Student: The target is a pyrroline-5-carboxylate reductase-like protein from Thermoprotei, possibly just one domain of it, and the binder is a nanobody.

Target: MKIMEDLTIGILGAGKIGSAIVRAIRLKYPSIHVIATARKDETLRNVKDLEVETTKDNNYAVNKSDVIILSVKPQHFPTVLRQVGIESWRDKVVISIMAGVKLSTLSTLLNNAEVYRAMPNINAIVYKSTTTIAENNGKSRELVENIFKTLGNVYWLPEEYLDIWTALVR

Starting design: QVQLQESGGGLVQPGGSLRLSCAASGSTVSGNVVGWYRQAPGKQREPVAISLTDDLTGYAEPVKGRFTISRDNAQNKVYLQMNSLKPEDTAVYYCWLAVPGRPGFSWGQGTQVTVSS

Predicted complex (target, then binder):
């Protein structure tokens, strides 16, 4: 069993939501290794003072990480899939925060990854946000919960309630 | 063991109102996640409303602005106030409860709501 400080966490998409997650993780776990990606140098500046590894190479980030947080907009997900080799996802813990992308879709596209869906509400006070996570039969429940507890409260819900919650909690 | 019992369903005319009640025993409503879902004949169940706390609630789009979920922690009950009812709201309504941090959900037997002229 790995502890949080032994993990490498890759954040694909260090935009507004992704950088807030990086900041929360680094504040709670100052020794954890984080790799953050973005397409633009300006976006990577948002995490520059957090002592995390940055890159524009999503394939590198996935290969080096134990846990991947998919923080890209849903319309950019196909680009990520083309950039990352299909075998790079195998046996990874992948947590998607993309609205509307179902667990069944993630499982199909991410070749034997252990997939989760989480929906953080970043518009509240940042480190006291509410994150809802789709209930599944995954083995990494405590790990996934601990990651999002860095942001605030965490609630595990049936997947059909994630989309209703996202639309109403804004 | 948690038990939930819904009540308050019935026949109502379009535009009318009903208040559904869900009595909990074996666990408290306070501190837990509660919600309502519904199932019409021949359709898949669908979410209606959810309450994470007294102040943090969510609603499905077809019922937003018409339905209100609430709690009475002292009586250990959950309510669904349904206003401006439409024929498409006709369904069996189920209450459910989940304890944060534990797997699984408890649900009730349901109460029938029929909106018809």
């Amino acid at each position: 069993m790995k502890i949080m400080e032994d993990l490498t966490i890759g954040i694909l998409g260090a935009g507004k939501i992704g950088s807030a997650i990086v900041r929360a993780i680094r504040l709670k776990y100052p020794s954890i290794h984080v790799i953050a990606t973005a397409r633009k140098d300006e976006t990577l500046r948002n995490v520059k003072d957090l002592e995390v590894e940055t890159t524009k190479d999503n394939n590198y980030a996935v290969n080096k990480s134990d846990v991947i947080i998919l923080s890209v907009k849903p319309q950019h997900f196909p680009t990520v899939l083309r950039q990352v080799g299909i075998e790079s996802w195998r046996d990874k813990v992948v947590i998607s925060i993309m609205a509307g992308v179902k667990l069944s879709t993630l499982s199909t596209l991410l070749n034997n990854a252990e997939v989760y869906r989480a929906m953080p509400n970043i518009n509240a006070i940042v480190y006291k946000s509410t994150t809802t996570i789709a209930e599944n039969n995954g083995k990494s429940r405590e790990l996934v919960e601990n990651i999002f507890k860095t942001l605030g409260n965490v609630y595990w819900l049936p997947e059909e309630y994630l989309d209703i919650w996202t639309a109403l909690v804004r | 063991q948690v038990q939930l019992q819904e009540s308050g369903g019935g026949l109502v005319q379009p535009g009318g109102s009903l208040r559904l009640s869900c009595a909990a025993s074996g666990s408290t409503v306070s501190g837990n996640v509660v919600g309502w879902y519904r199932q019409a004949p021949g359709k898949q169940r669908e979410p209606v409303a959810i309450s994470l706390t007294d102040d943090l609630t969510g609603y499905a789009e077809p019922v937003k602005g018409r339905f209100t979920i609430s709690r009475d922690n002292a009586q250990n009950k959950v309510y669904l106030q349904m206003n401006s009812l439409k024929p498409e709201d006709t369904a069996v309504y189920y209450c459910w409860l989940a304890v944060p941090g534990r797997p699984g959900f408890s649900w009730g037997q349901g109460t029938q709501v029929t909106v018809s002229s």

How does this design sit?

Tutor: Numbering each chain sequentially, the binder's V33 and L52 rest on the target's Y155, L52 and L56 on W165, and I50 on L157, Y161 and W165. In CDR3, W96 hydrogen-bonds to Y161, and F105 lies against L157 and P158. The framework joins in, with R45 forming a salt bridge to E160, P47 against E160 and Y161, and A60 on I164. All structures and binding changes here come from a model's assessment of each variant's interface, not from measurement.

Student: What does L52→F do? That CDR2 leucine touches the target's Y155 and W165.

Tutor: It is predicted to weaken binding, and the mutant has no reliable pose. A rigid ring may fit poorly between those aromatics, even though it is hydrophobic.

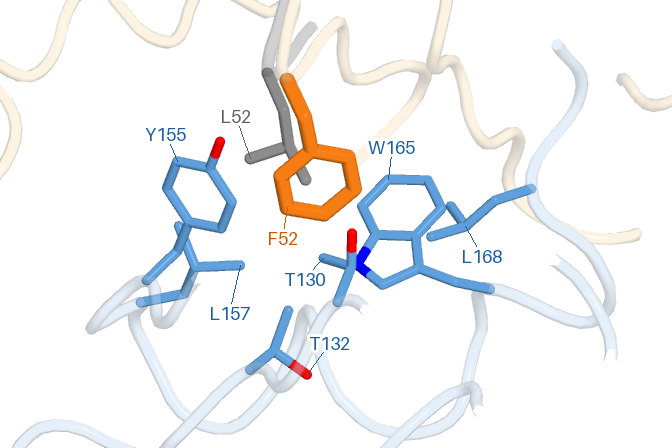
L52→F near the target's Y155 and W165, with the old side chain gray, the new one orange and target residues blue. The close-ups each come from a single predicted structure, whose polar contacts are dashed; some don't hold up in repeat predictions, and the text doesn't count them.

Student: And L52→W/L56→S/G58→T/R102→S? Besides the leucines' contacts, G58 grazes the target's I164, W165 and L168, while R102 has no steady partner.

Tutor: The predicted effect is negative, with no dependable placement of the binder. Another large ring at 52 is a plausible cause, but any of the mutations could contribute.

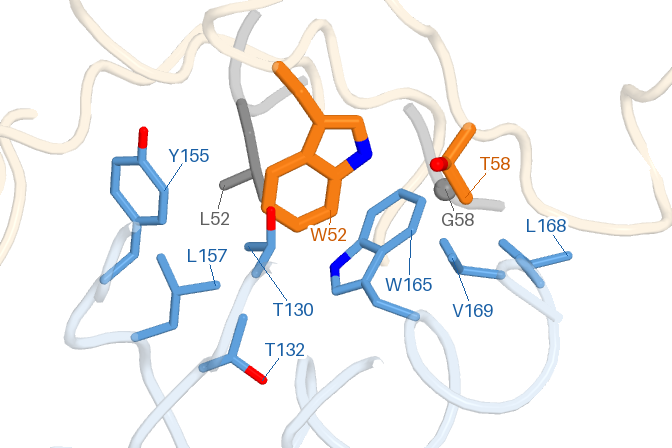
L52→W and G58→T, with target residues including Y155, W165 and L168.

Student: What about V33→W, where the CDR1 valine rests on the target's Y155?

Tutor: Binding is predicted to weaken, and the model cannot settle on a pose. Tryptophan probably needs more room than this spot offers.

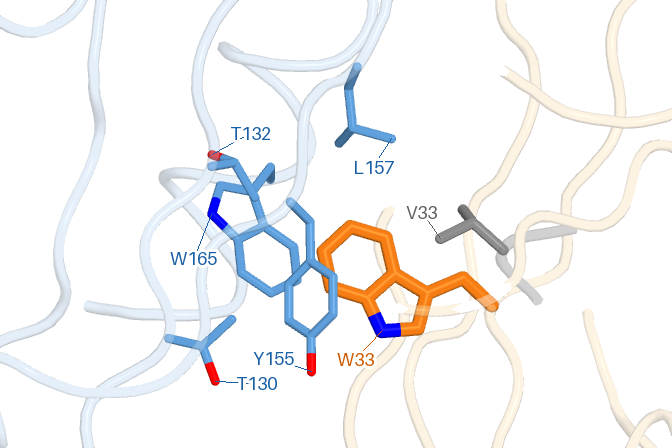
V33→W beside the target's Y155 and L157.

Student: G58→W puts a side chain where glycine skims the target's I164, W165 and L168. What follows?

Tutor: A negative predicted effect, without a trustworthy pose. Glycine may let CDR2 lie close to the target, leaving no space for an indole ring.

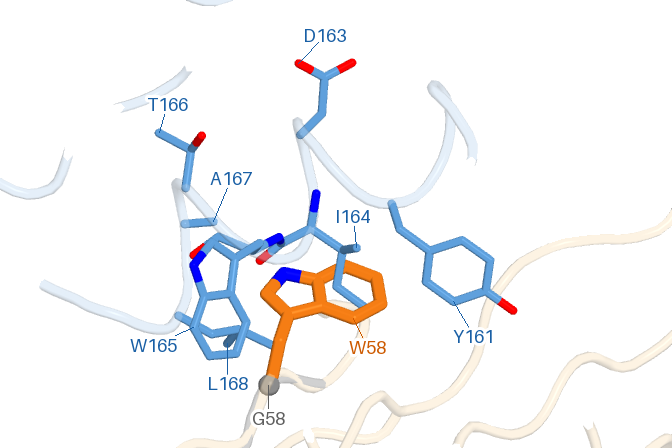
G58→W laid onto the earlier design's pose, near the target's I164, W165 and L168.

Student: How does R102→K fare? That CDR3 arginine makes no lasting contact.

Tutor: Predicted binding is about the same. Lysine finds no partner either, as might be expected of a like-charged swap away from the interface. The binder's A60 loses touch with I164, and the starting design remains the incumbent, our best so far.

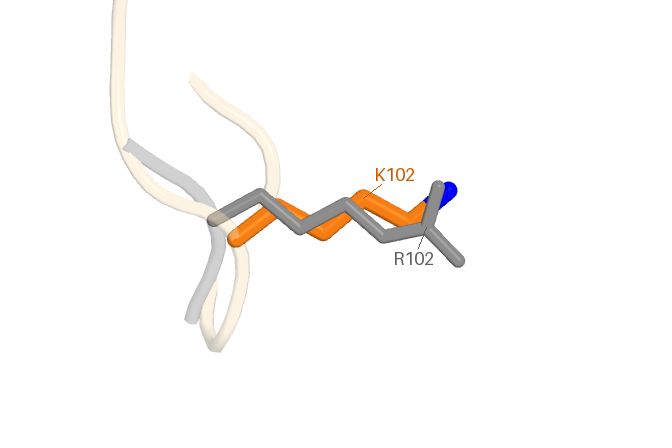
R102→K, with no target residue near enough to draw.

Student: Take G58→M/F105→L. The glycine lies near the target's W165, and the phenylalanine covers L157 and P158.

Tutor: This pair is predicted to weaken binding and yields no convincing pose. Methionine could crowd position 58, or leucine could cover less than the ring does. This mutant cannot separate the two.

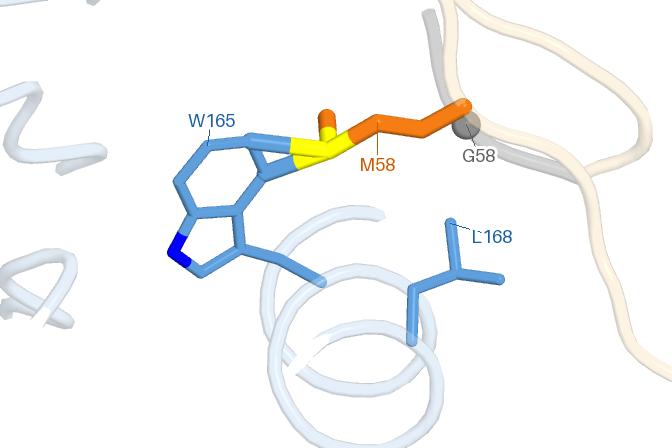
G58→M near the target's W165 and L168.

Student: What if V33→A trims the side chain on the target's Y155?

Tutor: The predicted effect is neutral, so the incumbent stands. Alanine still reaches Y155. The backbones of the binder's G31 and G101 gain hydrogen bonds to Y155 and V154, and L52 meets T130, but the R45 salt bridge and I50's contact with L157 disappear. The gains and losses may cancel.

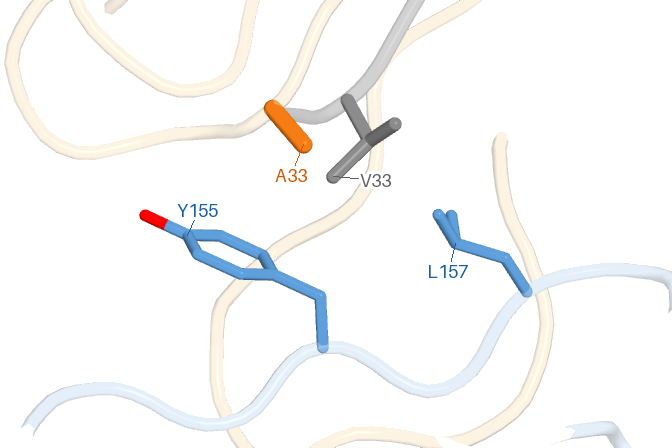
V33→A with the target's Y155 and L157.

Student: Consider V33→T/T53→S/G58→I/A98→K. V33 sits on the target's Y155, T53 just brushes it, G58 skirts W165, and A98 has no regular contact.

Tutor: The predicted effect is negative, and the pose is uncertain. Filling position 58 is again a suspect, though this says little about any of the mutations individually.

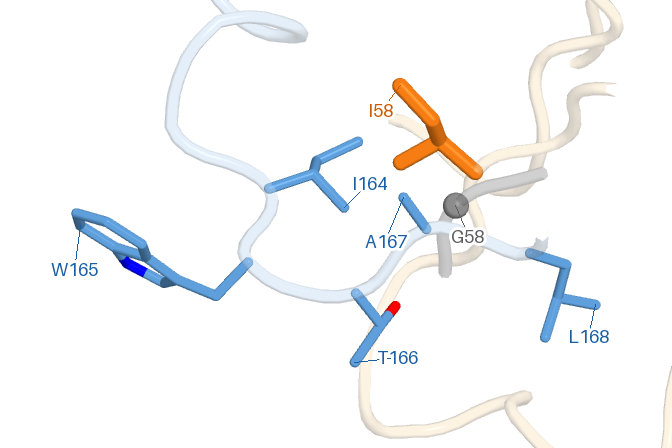
G58→I near the target's I164, W165 and L168.

Student: And L56→G/G58→I/Y59→L/F105→P? L56 leans on the target's W165, G58 and Y59 graze I164, and F105 covers L157 and P158.

Tutor: Together they are predicted to weaken binding, with no credible pose. They remove hydrophobic surface, fill position 58 and constrain the CDR3 backbone, and any of that might matter.

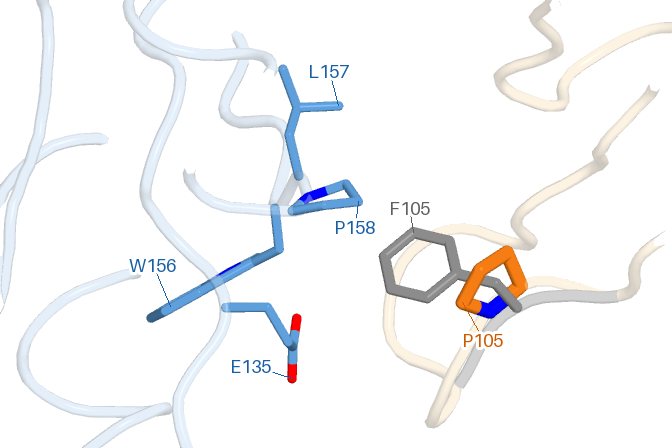
F105→P laid onto the earlier design's pose, near the target's L157 and P158.

Student: What happens with L56→I/Y59→H, given L56's contact with the target's W165 and Y59's faint one with I164?

Tutor: Predicted binding hardly moves, and neither is kept. Isoleucine leaves W165 and only brushes T130, L168 and V169, while histidine grazes I164 as tyrosine does. That particular contact between 56 and W165 seems dispensable.

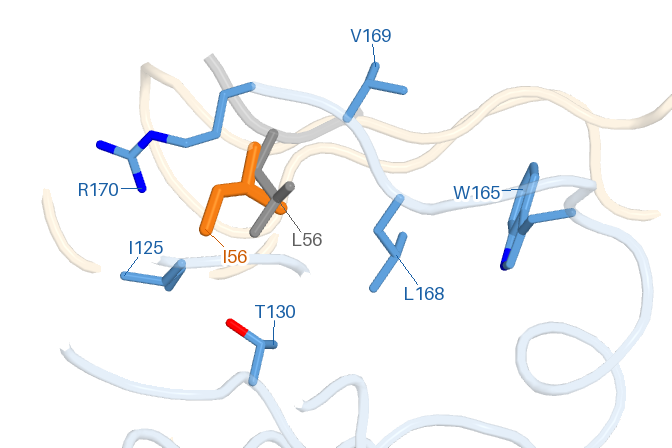
L56→I among the target's T130, W165, L168 and V169.

Student: What about T53→P? That CDR2 threonine scarcely reaches the target's Y155.

Tutor: It is predicted to strengthen binding, and this mutant becomes the incumbent. Proline rests properly against Y155. Elsewhere the binder's Y37 gains a hydrogen bond to E160 and contact with Y161, L56 meets R170, and A60 leaves I164. Proline's ring suits an aromatic face, and its rigidity may also steady the loop.

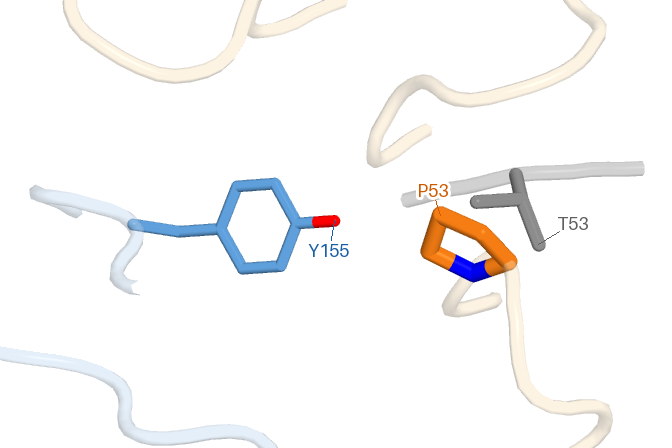
T53→P beside the target's Y155.

Student: In this incumbent, P100 in CDR3 also lies on the target's Y155. What does P100→N do?

Tutor: The predicted effect is positive, so it is carried forward. Asparagine has no steady contact, although the binder's W96 now reaches P158. The contacts don't really explain the gain, but removing proline might let CDR3 relax.

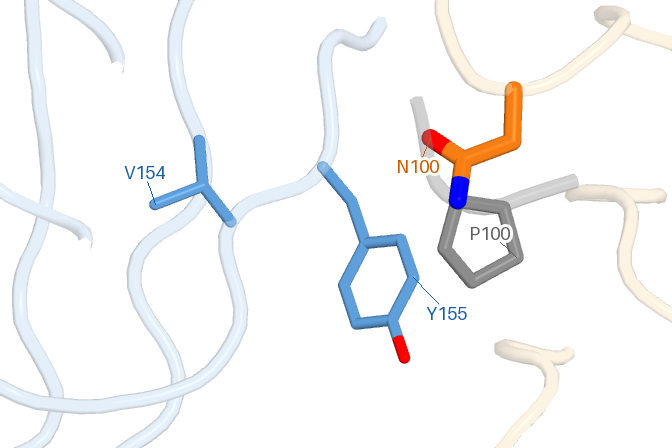
P100→N near the target's V154 and Y155.

Student: Now take V33→I/D54→N/T57→V/A98→K. V33 touches the target's Y155 and L157. D54 hydrogen-bonds to T130 and N153, and through its backbone to R170. T57 bonds to V169's backbone with both its own backbone and its side chain. A98 has no steady partner.

Tutor: The set is predicted to strengthen binding and gives the new incumbent. I33 keeps valine's contacts. N54 gives up N153, retains T130 and R170, and lies against Y155. V57 preserves the backbone pairing with V169 and trades the hydroxyl's bond for nonpolar contact. K98 forms a salt bridge with E135, touches P158 and bonds to W156's backbone.

The binder's N100 also bonds to the backbones of V154 and W156, G101's backbone bonds to R141, and W96 leaves P158. Better anchoring of CDR3 is an attractive explanation, but no mutation is isolated, and A98→K also appears in the weaker set containing G58→I.

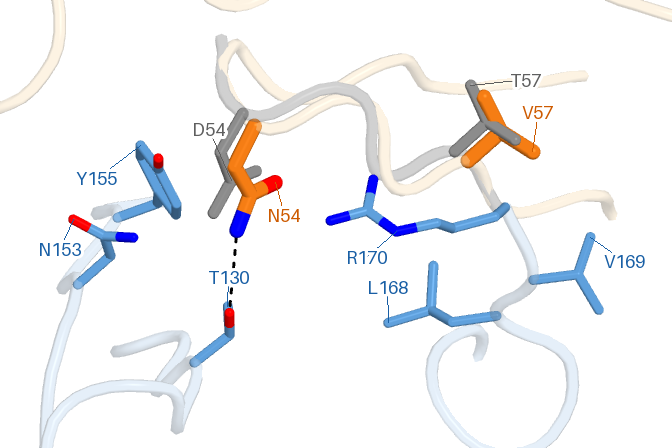
D54→N and T57→V, with target residues including T130, Y155, V169 and R170.

Student: How about D55→Y/G58→V? D55 lightly touches the target's V169 and R170, and G58 still skims I164, W165 and L168.

Tutor: The predicted effect is strongly negative, and no reliable pose remains. Tyrosine may contribute, but every mutant that replaces G58 does worse, which suggests there is little room there.

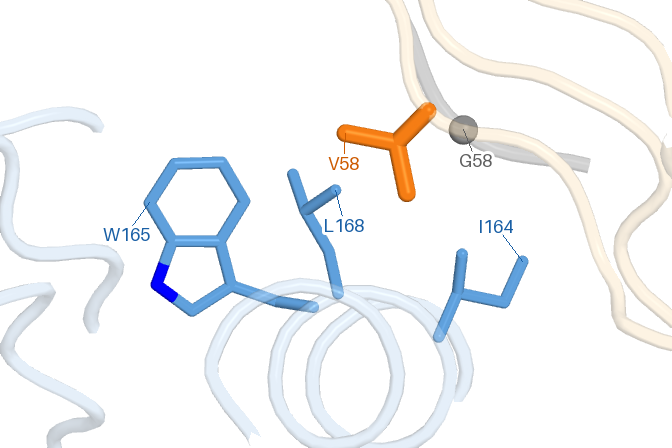
G58→V near the target's I164, W165 and L168.

Student: And N54→Y/V57→Y? N54 engages the target's T130, Y155 and R170, while V57 pairs with V169.

Tutor: These are predicted to weaken binding. Y54 merely grazes Y155, and Y57 lies on R170 instead of V169. The hydrogen bonds at both positions are gone, probably because the rings disturb the close fit that those bonds need.

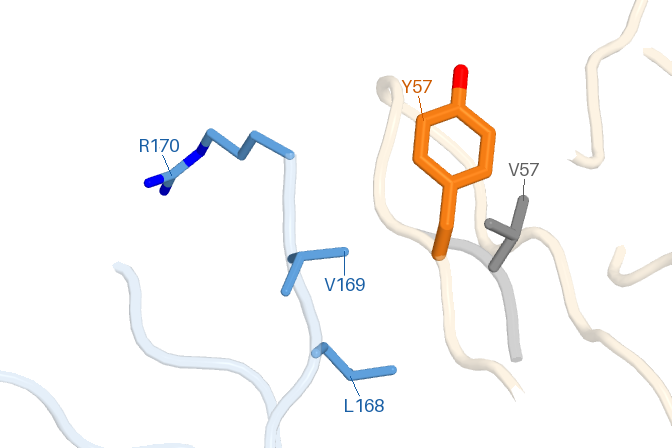
V57→Y near the target's L168, V169 and R170.

Student: What comes of D55→G/W96→I? D55 is at the fringe of the target's V169 and R170, and W96 both touches and hydrogen-bonds to Y161.

Tutor: The predicted effect is positive, and both are kept. G55 stays at the fringe, while I96 touches Y161 without the hydrogen bond. No added contact accounts for the gain. Glycine may ease the CDR2 turn, or isoleucine may fit more comfortably.

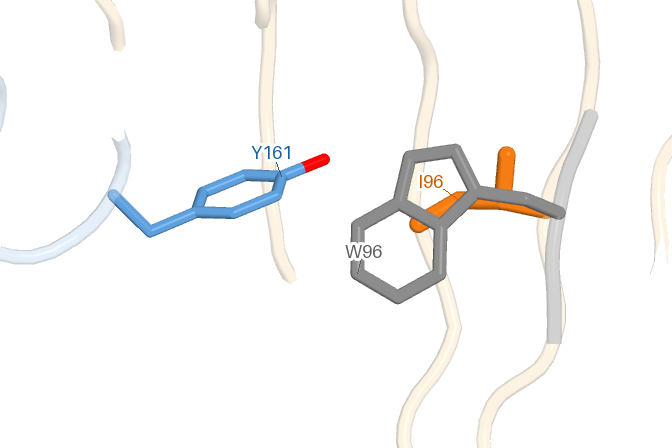
W96→I beside the target's Y161.

Student: Which design is best overall?

Tutor: That one, carrying V33→I/T53→P/D54→N/D55→G/T57→V/W96→I/A98→K/P100→N. It is predicted to bind far more strongly than the start, and its modelled interface is confident.

Final design: QVQLQESGGGLVQPGGSLRLSCAASGSTVSGNIVGWYRQAPGKQREPVAISLPNGLVGYAEPVKGRFTISRDNAQNKVYLQMNSLKPEDTAVYYCILKVNGRPGFSWGQGTQVTVSS

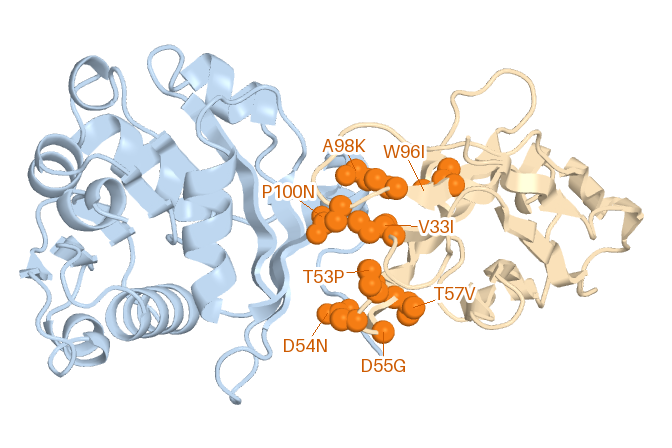
The final complex, with the target pale blue, the binder pale orange and side chains that differ from the start as orange spheres.

Student: So what does this target want from a binder?

Tutor: The predictions favor compact hydrophobic side chains around its exposed aromatics. The binder's I33, L52 and P53 gather on Y155, I50 spans L157, Y161 and W165, and P47, I96 and F105 surround Y161. L56 and V57 cover the stretch around V169.

Around that core they favor well-placed polar groups: Y37 for the target's E160, N54 for T130, lysine at 98 for E135, and asparagine at 100 for the backbones of V154 and W156. Backbone bonds from binder positions 54 and 57 hold the target's R170 and V169. Several of these residues arrive together, so their individual worth is uncertain.

The predictions favor keeping glycine at 58 and avoiding large rings at 33 and 52, and probably the tyrosine pair at 54 and 57. Close fit appears to matter more here than added bulk.